Scientist: The starting design is an 86-residue minibinder: SEIIEELEEIIEASEELLEEIEENQEMLDELEEEAEEFGKAGNKKEAAKLLKQIKKAKKSLKNIKKGVKKNKAKAAKLLKKAKASQ

Its target is a Ska2 N-terminal domain-containing protein from Polyphaga, possibly just one domain: MEQAVEDLENKMKETDEKMGSLALQVGNIESEIFSESGEEIEVNNLLRSVSEVKSNYQNLRKDLLEVQDLQRQLSTSLHVQLKLMQTKFNMLKEKLPEAPQSKNRRRHHSDEEK

In silico complex, binder last:
Amino acid sequence: MEQAVEDLENKMKETDEKMGSLALQVGNIESEIFSESGEEIEVNNLLRSVSEVKSNYQNLRKDLLEVQDLQRQLSTSLHVQLKLMQTKFNMLKEKLPEAPQSKNRRRHHSDEEK
Amino acid sequence: SEIIEELEEIIEASEELLEEIEENQEMLDELEEEAEEFGKAGNKKEAAKLLKQIKKAKKSLKNIKKGVKKNKAKAAKLLKKAKASQ
């Protein structure tokens, strides 16, 4: 999950950069057309629409930073709970007799080392 | 002409952008499924917060996709007019 959130954020950052480049390209056309024809109004409408979409995408990226923060909180909470459970389990093991353990009547070992 | 080439490039960039948005939608769907599995594993409160935010992001991304399609259509109309004036 952490990797998936990071991959998504990186992809959306790339997409936002392409939206910015698109807005610049539309603006360049406006400069060229403005001197020659009445199409200026239509290019201005396109530039405004691209800028609105870019702004909405930037707001979406802020929402995704919140998704990332919530995912971190979930991962941290799970890690803490697992450590607590491991501690409780170890305390229970220390209080139980080792009745099935027959190996240490003796010990040990033919030590093979590598 | 130079204006026609630039409009064609903008249309092409819009098409590439739509493909990337679709990939982002798929990645959000995958993240949603993972969050649902964490909720089933016992972290329901934290998973619910995450799922709510993911669903909000999915809705916003769908609306952004519609905006890019509309912008592509506007660019295509301008291209048609520019070609007709040659």
């Amino acid at each position: 999950m952490e990797q998936a959130v990071e991959d998504l954020e990186n992809k959306m950052k790339e997409t936002d950069e392409k939206m910015g480049s698109l807005a610049l390209q539309v603006g360049n056309i406006e400069s060229e057309i403005f001197s020659e024809s009445g199409e200026e109004i239509e290019v201005n409408n396109l530039l405004r629409s691209v800028s609105e979409v870019k702004s909405n995408y930037q707001n979406l990226r802020k929402d995704l930073l919140e998704v990332q923060d919530l995912q971190r909180q979930l991962s941290t909470s799970l890690h803490v709970q697992l450590k607590l459970m491991q501690t409780k389990f170890n305390m229970l093991k220390e209080k139980l007799p080792e009745a099935p353990q027959s190996k240490n009547r003796r010990r040990h070992h033919s030590d093979e080392e590598k | 002409s130079e204006i026609i080439e630039e409009l064609e490039e903008i249309i092409e960039a819009s098409e590439e952008l739509l493909e990337e948005i679709e990939e982002n939608q798929e990645m959000l769907d995958e993240l949603e499924e993972e969050a649902e599995e964490f909720g089933k594993a016992g972290n329901k409160k934290e998973a619910a917060k995450l799922l709510k935010q993911i669903k909000k992001a999915k809705k916003s991304l769908k609306n952004i996709k519609k905006g890019v399609k509309k912008n592509k259509a506007k660019a295509a109309k301008l291209l048609k007019k520019a070609k007709a004036s040659q």

How do they sit together?

Colleague: The binder has two helices joined by a loop, but no reliable placement on the target. All structures and binding outcomes here are computed, not measured.

Scientist: The first round is I21V, in binder helix 1, where I21 has no defined partner. If that were the only difference, would binding remain the same?

Colleague: Yes, it is predicted to stay about the same. The binder remains unplaced, so contacts explain nothing, and I21 stays.

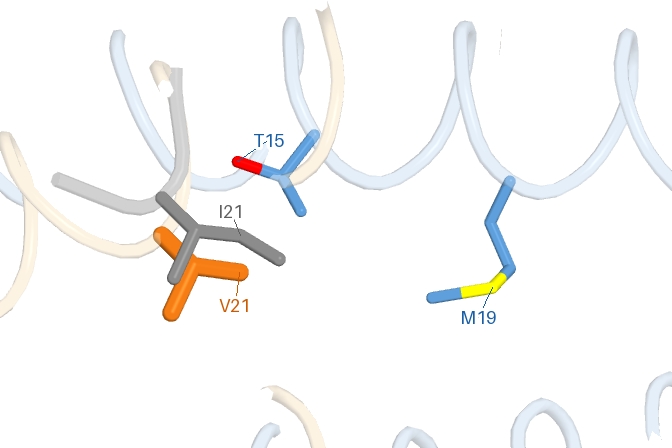
I21V near target T15 and M19, with the old side chain gray, the new one orange and target residues blue. Throughout, dashed lines are the polar contacts of just the one model drawn; the discussion ignores those that don't recur across predictions.

Scientist: Loop residue N43 also lacks a defined partner. Does N43D favour binding or disfavour it?

Colleague: Neither, the predictions suggest. The added negative charge leaves the placement unresolved, and N43 is retained.

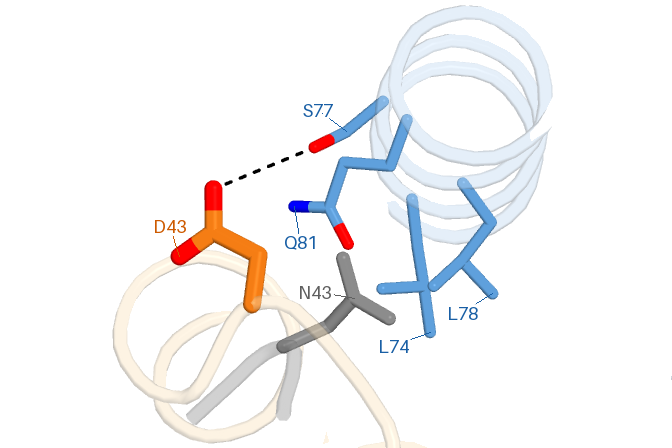
N43D with target L74, S77, L78 and Q81.

Scientist: E6, in helix 1, has no assignable contacts either. Is E6I worth synthesizing for tighter binding?

Colleague: Probably not; predicted binding looks unchanged. Trading charge for a hydrophobic side chain yields no convincing complex, so we keep E6.

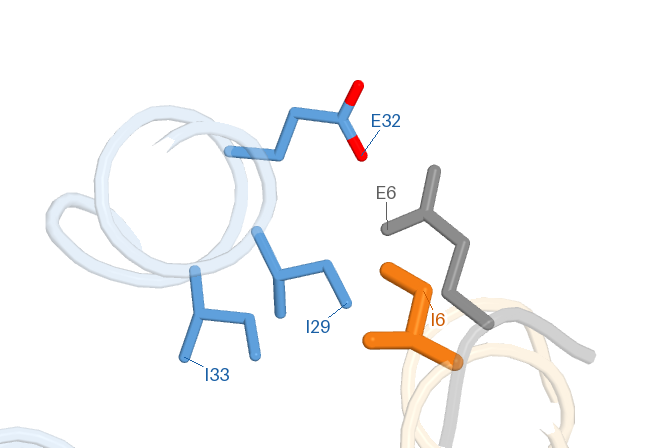
E6I with target I29, E32 and I33.

Scientist: A82 lies near the end of helix 2, its partners unknown. With A82G alone, would binding remain the same?

Colleague: No, it is expected to decrease, so A82 stays. Glycine may loosen the helix, though there are no trustworthy contacts to explain the result.

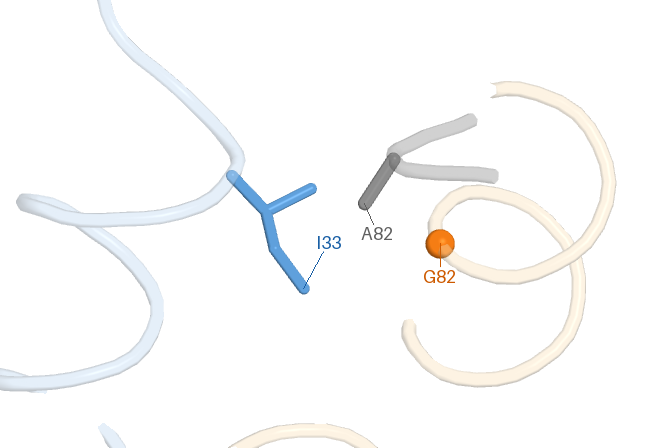
A82G with target I33.

Scientist: F38, in helix 1, has no established contacts. Does F38L favour binding or disfavour it?

Colleague: It favours predicted binding. The binder now settles into place, with L38 against target L74 and L78. Leucine may fit this hydrophobic patch more easily than a rigid ring does. The F38L design becomes the parent sequence.

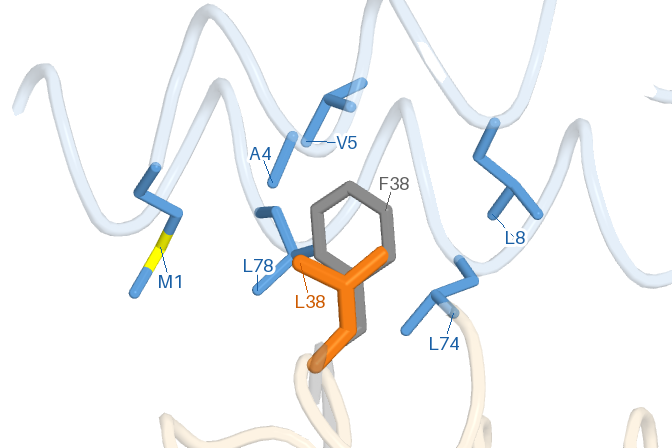
F38L near target M1, L8, L74 and L78, with the old binder laid onto the new pose.

Scientist: I10, in helix 1, makes no consistent contact in that complex. Is I10L worth making for tighter binding?

Colleague: No, it is predicted to bind worse, and the placement becomes uncertain again. Both residues are hydrophobic, so their branching may matter, but the contacts don't show how. I10 stays.

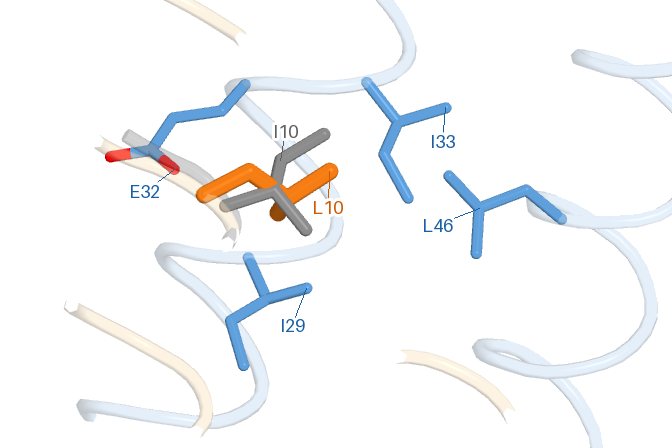
I10L overlaid on the earlier pose, with target I29, E32, I33 and L46.

Scientist: Binder E6 now grazes target E32. If E6I were the only change to this parent sequence, would binding remain the same?

Colleague: No, modelled binding decreases, and the binder loses its defined position. This site may prefer a polar side chain, a preference perhaps hidden earlier when there was no settled interface to disturb. We keep E6.

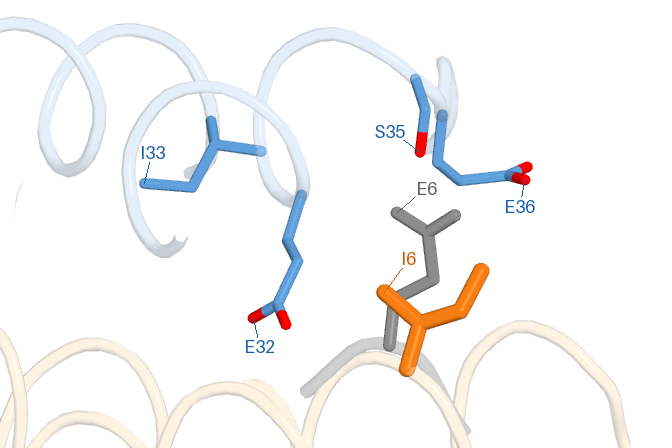
E6I overlaid on the earlier pose, with target E32, I33, S35 and E36.

Scientist: A57, in helix 2, only brushes target L60 and L64. Does A57F favour binding or disfavour it?

Colleague: It favours predicted binding by a large margin. F57 nestles against target M12, L60, D63 and L64, probably filling a mostly hydrophobic space that alanine leaves open. That apparently outweighs binder K49, I54 and K56 losing contact with target L70, V67 and D63, respectively. The parent sequence is now F38L+A57F.

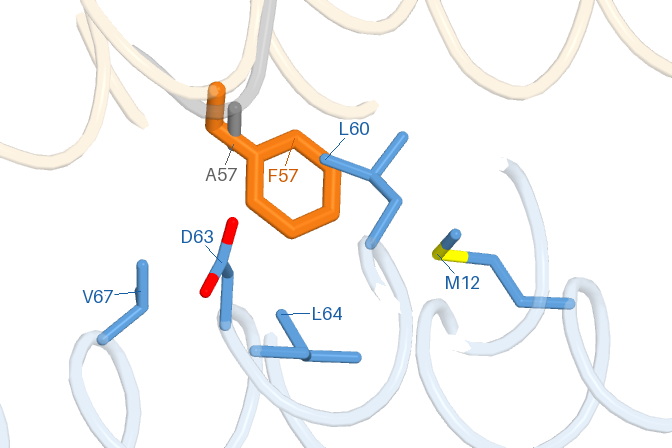
A57F with target M12, L60, D63, L64 and V67, the old binder laid onto the new pose.

Scientist: Binder I21 now just reaches target M19. Is I21Y worth synthesizing for tighter binding?

Colleague: No, it is expected to bind far worse, with no dependable placement. Since the smaller valine is tolerated, albeit in the unplaced starting design, tyrosine's bulk or hydroxyl may be the problem. I21 stays.

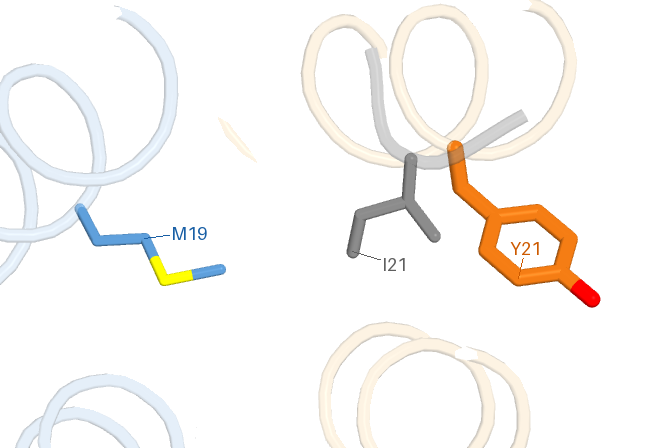
I21Y overlaid on the earlier pose, with target M19.

Scientist: N24, in helix 1, touches target L8 and hydrogen-bonds to target Y57. With only N24Q added, would binding remain the same?

Colleague: No, it is predicted to increase. Q24 keeps both contacts and adds a hydrogen bond to target T15, plausibly because the extra methylene extends the amide's reach. Binder K49 also regains target L70. The parent sequence becomes F38L+A57F+N24Q.

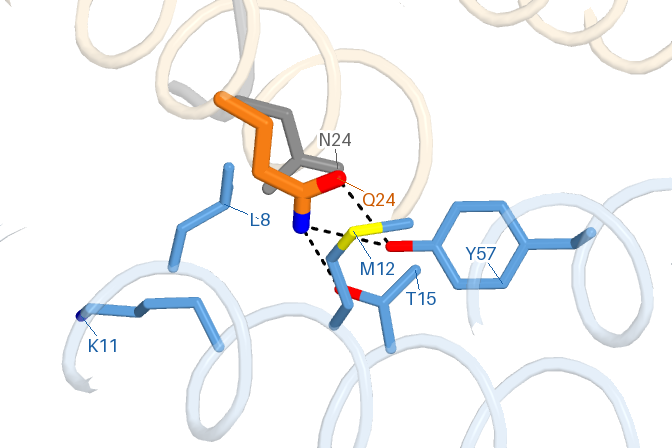
N24Q with target L8, K11, M12, T15 and Y57.

Scientist: Take that K49, in helix 2, resting on target L70. Does K49G favour binding or disfavour it?

Colleague: It strongly disfavours modelled binding. G49 has no stable partner, and the binder shifts. Its N43 and Q53 lose target L74 and V67, respectively, and its E6 moves away from target E32. Glycine probably costs both packing and helix stability, so K49 stays.

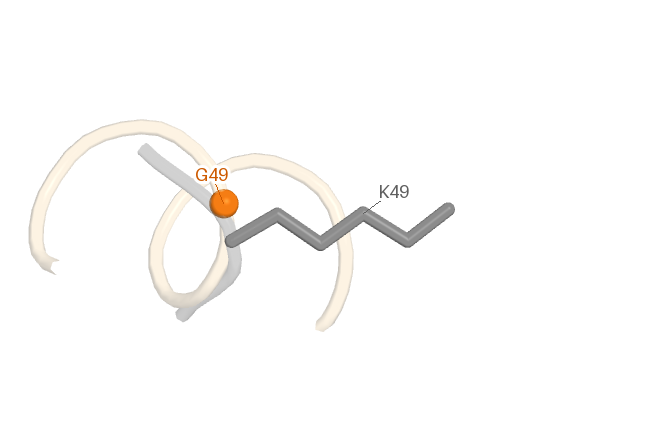
K49G with the old binder laid onto the new pose and no target residue near enough to draw.

Scientist: And K49L, replacing the same lysine beside target L70? Is it worth making for tighter binding?

Colleague: Probably not; computed binding is about level. L49 only skims target L70, and binder E34 loses its hydrogen bond to target M1. Together, these two rounds suggest that a helix-supporting side chain matters more here than charge. We keep K49.

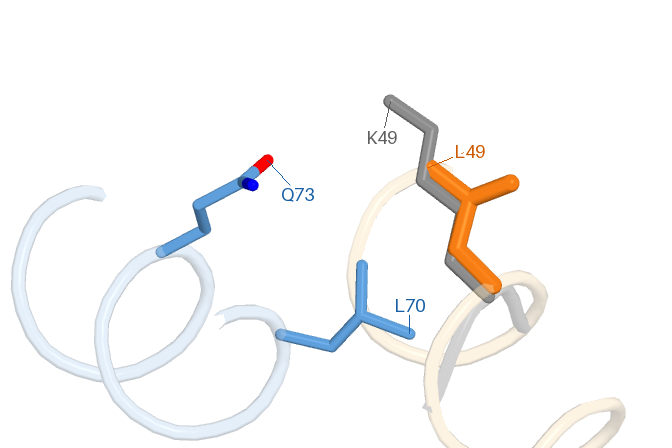
K49L with target L70 and Q73.

Scientist: Binder Q24 touches target L8 and hydrogen-bonds to target T15 and Y57. If Q24M were the only difference, would binding remain the same?

Colleague: No, predicted binding falls sharply. Methionine lies against target L8, K11, M12, T15 and Y57, and binder E20 and E23 gain packing with target K11. But the amide's hydrogen bonds are gone, probably leaving the target's hydroxyl groups poorly satisfied. Q24 stays.

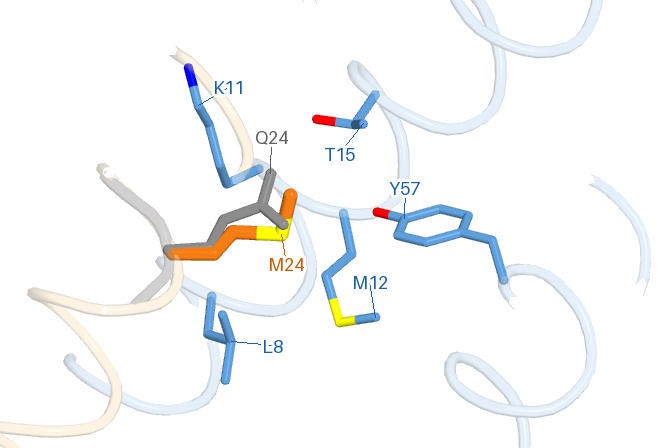
Q24M with target L8, K11, M12, T15 and Y57.

Scientist: Binder E6 now leans on target I29, near the similarly charged target E32. Does E6K favour binding or disfavour it?

Colleague: Neither, it seems from the predictions. K6 keeps the I29 contact and forms a salt bridge with E32. Binder I3 and A47 gain target I33 and L74, respectively, while binder K49 loses target L70. These changes may cancel, or water may blunt the salt bridge's benefit. E6 is retained.

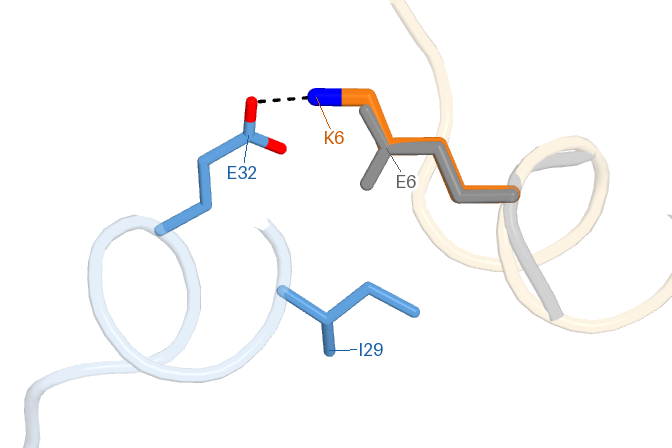
E6K with target I29 and E32.

Scientist: K74, in helix 2, hydrogen-bonds to target N45 and S49 and lies against target L46. Is K74R worth synthesizing for tighter binding?

Colleague: Probably not; expected binding is similar. R74 keeps target L46 and S49 but loses the bond to N45. Binder N71 gains a hydrogen bond to target S49, while binder K81 loses its packing and salt bridge with target E42. It looks like an even trade, and K74 stays.

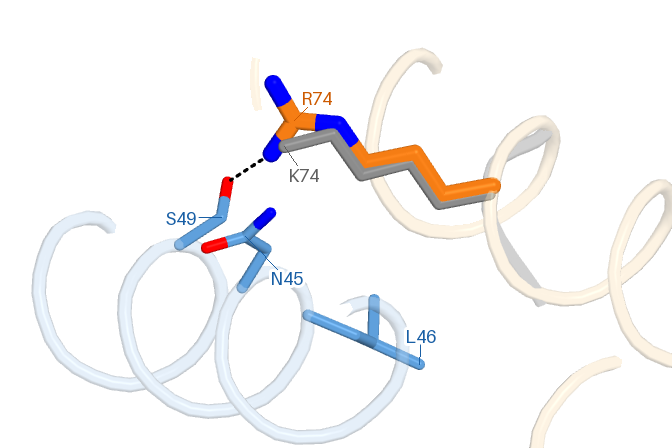
K74R with target N45, L46 and S49.

Scientist: E34, in helix 1, sits against target M1 and hydrogen-bonds to its backbone. With E34A alone, would binding remain the same?

Colleague: Yes, roughly, according to the prediction. Alanine loses the hydrogen bond and scarcely reaches M1, suggesting that this contact at the target's chain end contributes little. The mutation is not carried forward.

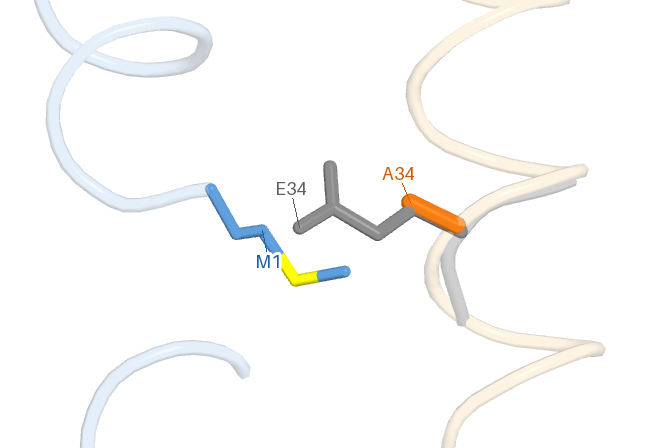
E34A with target M1.

Scientist: Which design is best overall?

Colleague: F38L+A57F+N24Q, which has a confidently modelled interface and is predicted to bind far better than the start: SEIIEELEEIIEASEELLEEIEEQQEMLDELEEEAEELGKAGNKKEAAKLLKQIKKFKKSLKNIKKGVKKNKAKAAKLLKKAKASQ

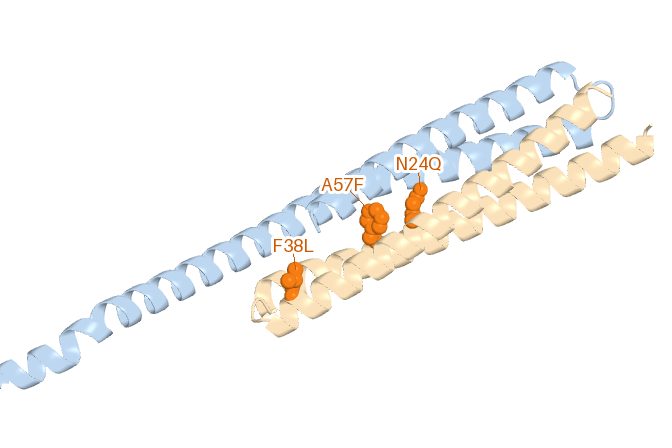
The whole final complex, with the target pale blue, the binder pale orange and side chains differing from the start as orange spheres.

Scientist: So what does this target want from a binder?

Colleague: The predictions favour extended hydrophobic packing with well-placed polar groups. That means a large aromatic residue at binder position 57 against target M12, L60 and L64, a leucine at 38 beside target L74, and an amide at 24 long enough to reach target T15 and Y57. Binder I10, L31, L50 and I64 extend the packing, though the last three are untested by mutation.

They disfavour glycine at binder helix positions 49 and 82, tyrosine at 21, leucine at 10, isoleucine at 6, and trading the hydrogen bonds at 24 for packing alone. Reversing the charge at 6 or putting arginine at 74 brings no clear predicted gain.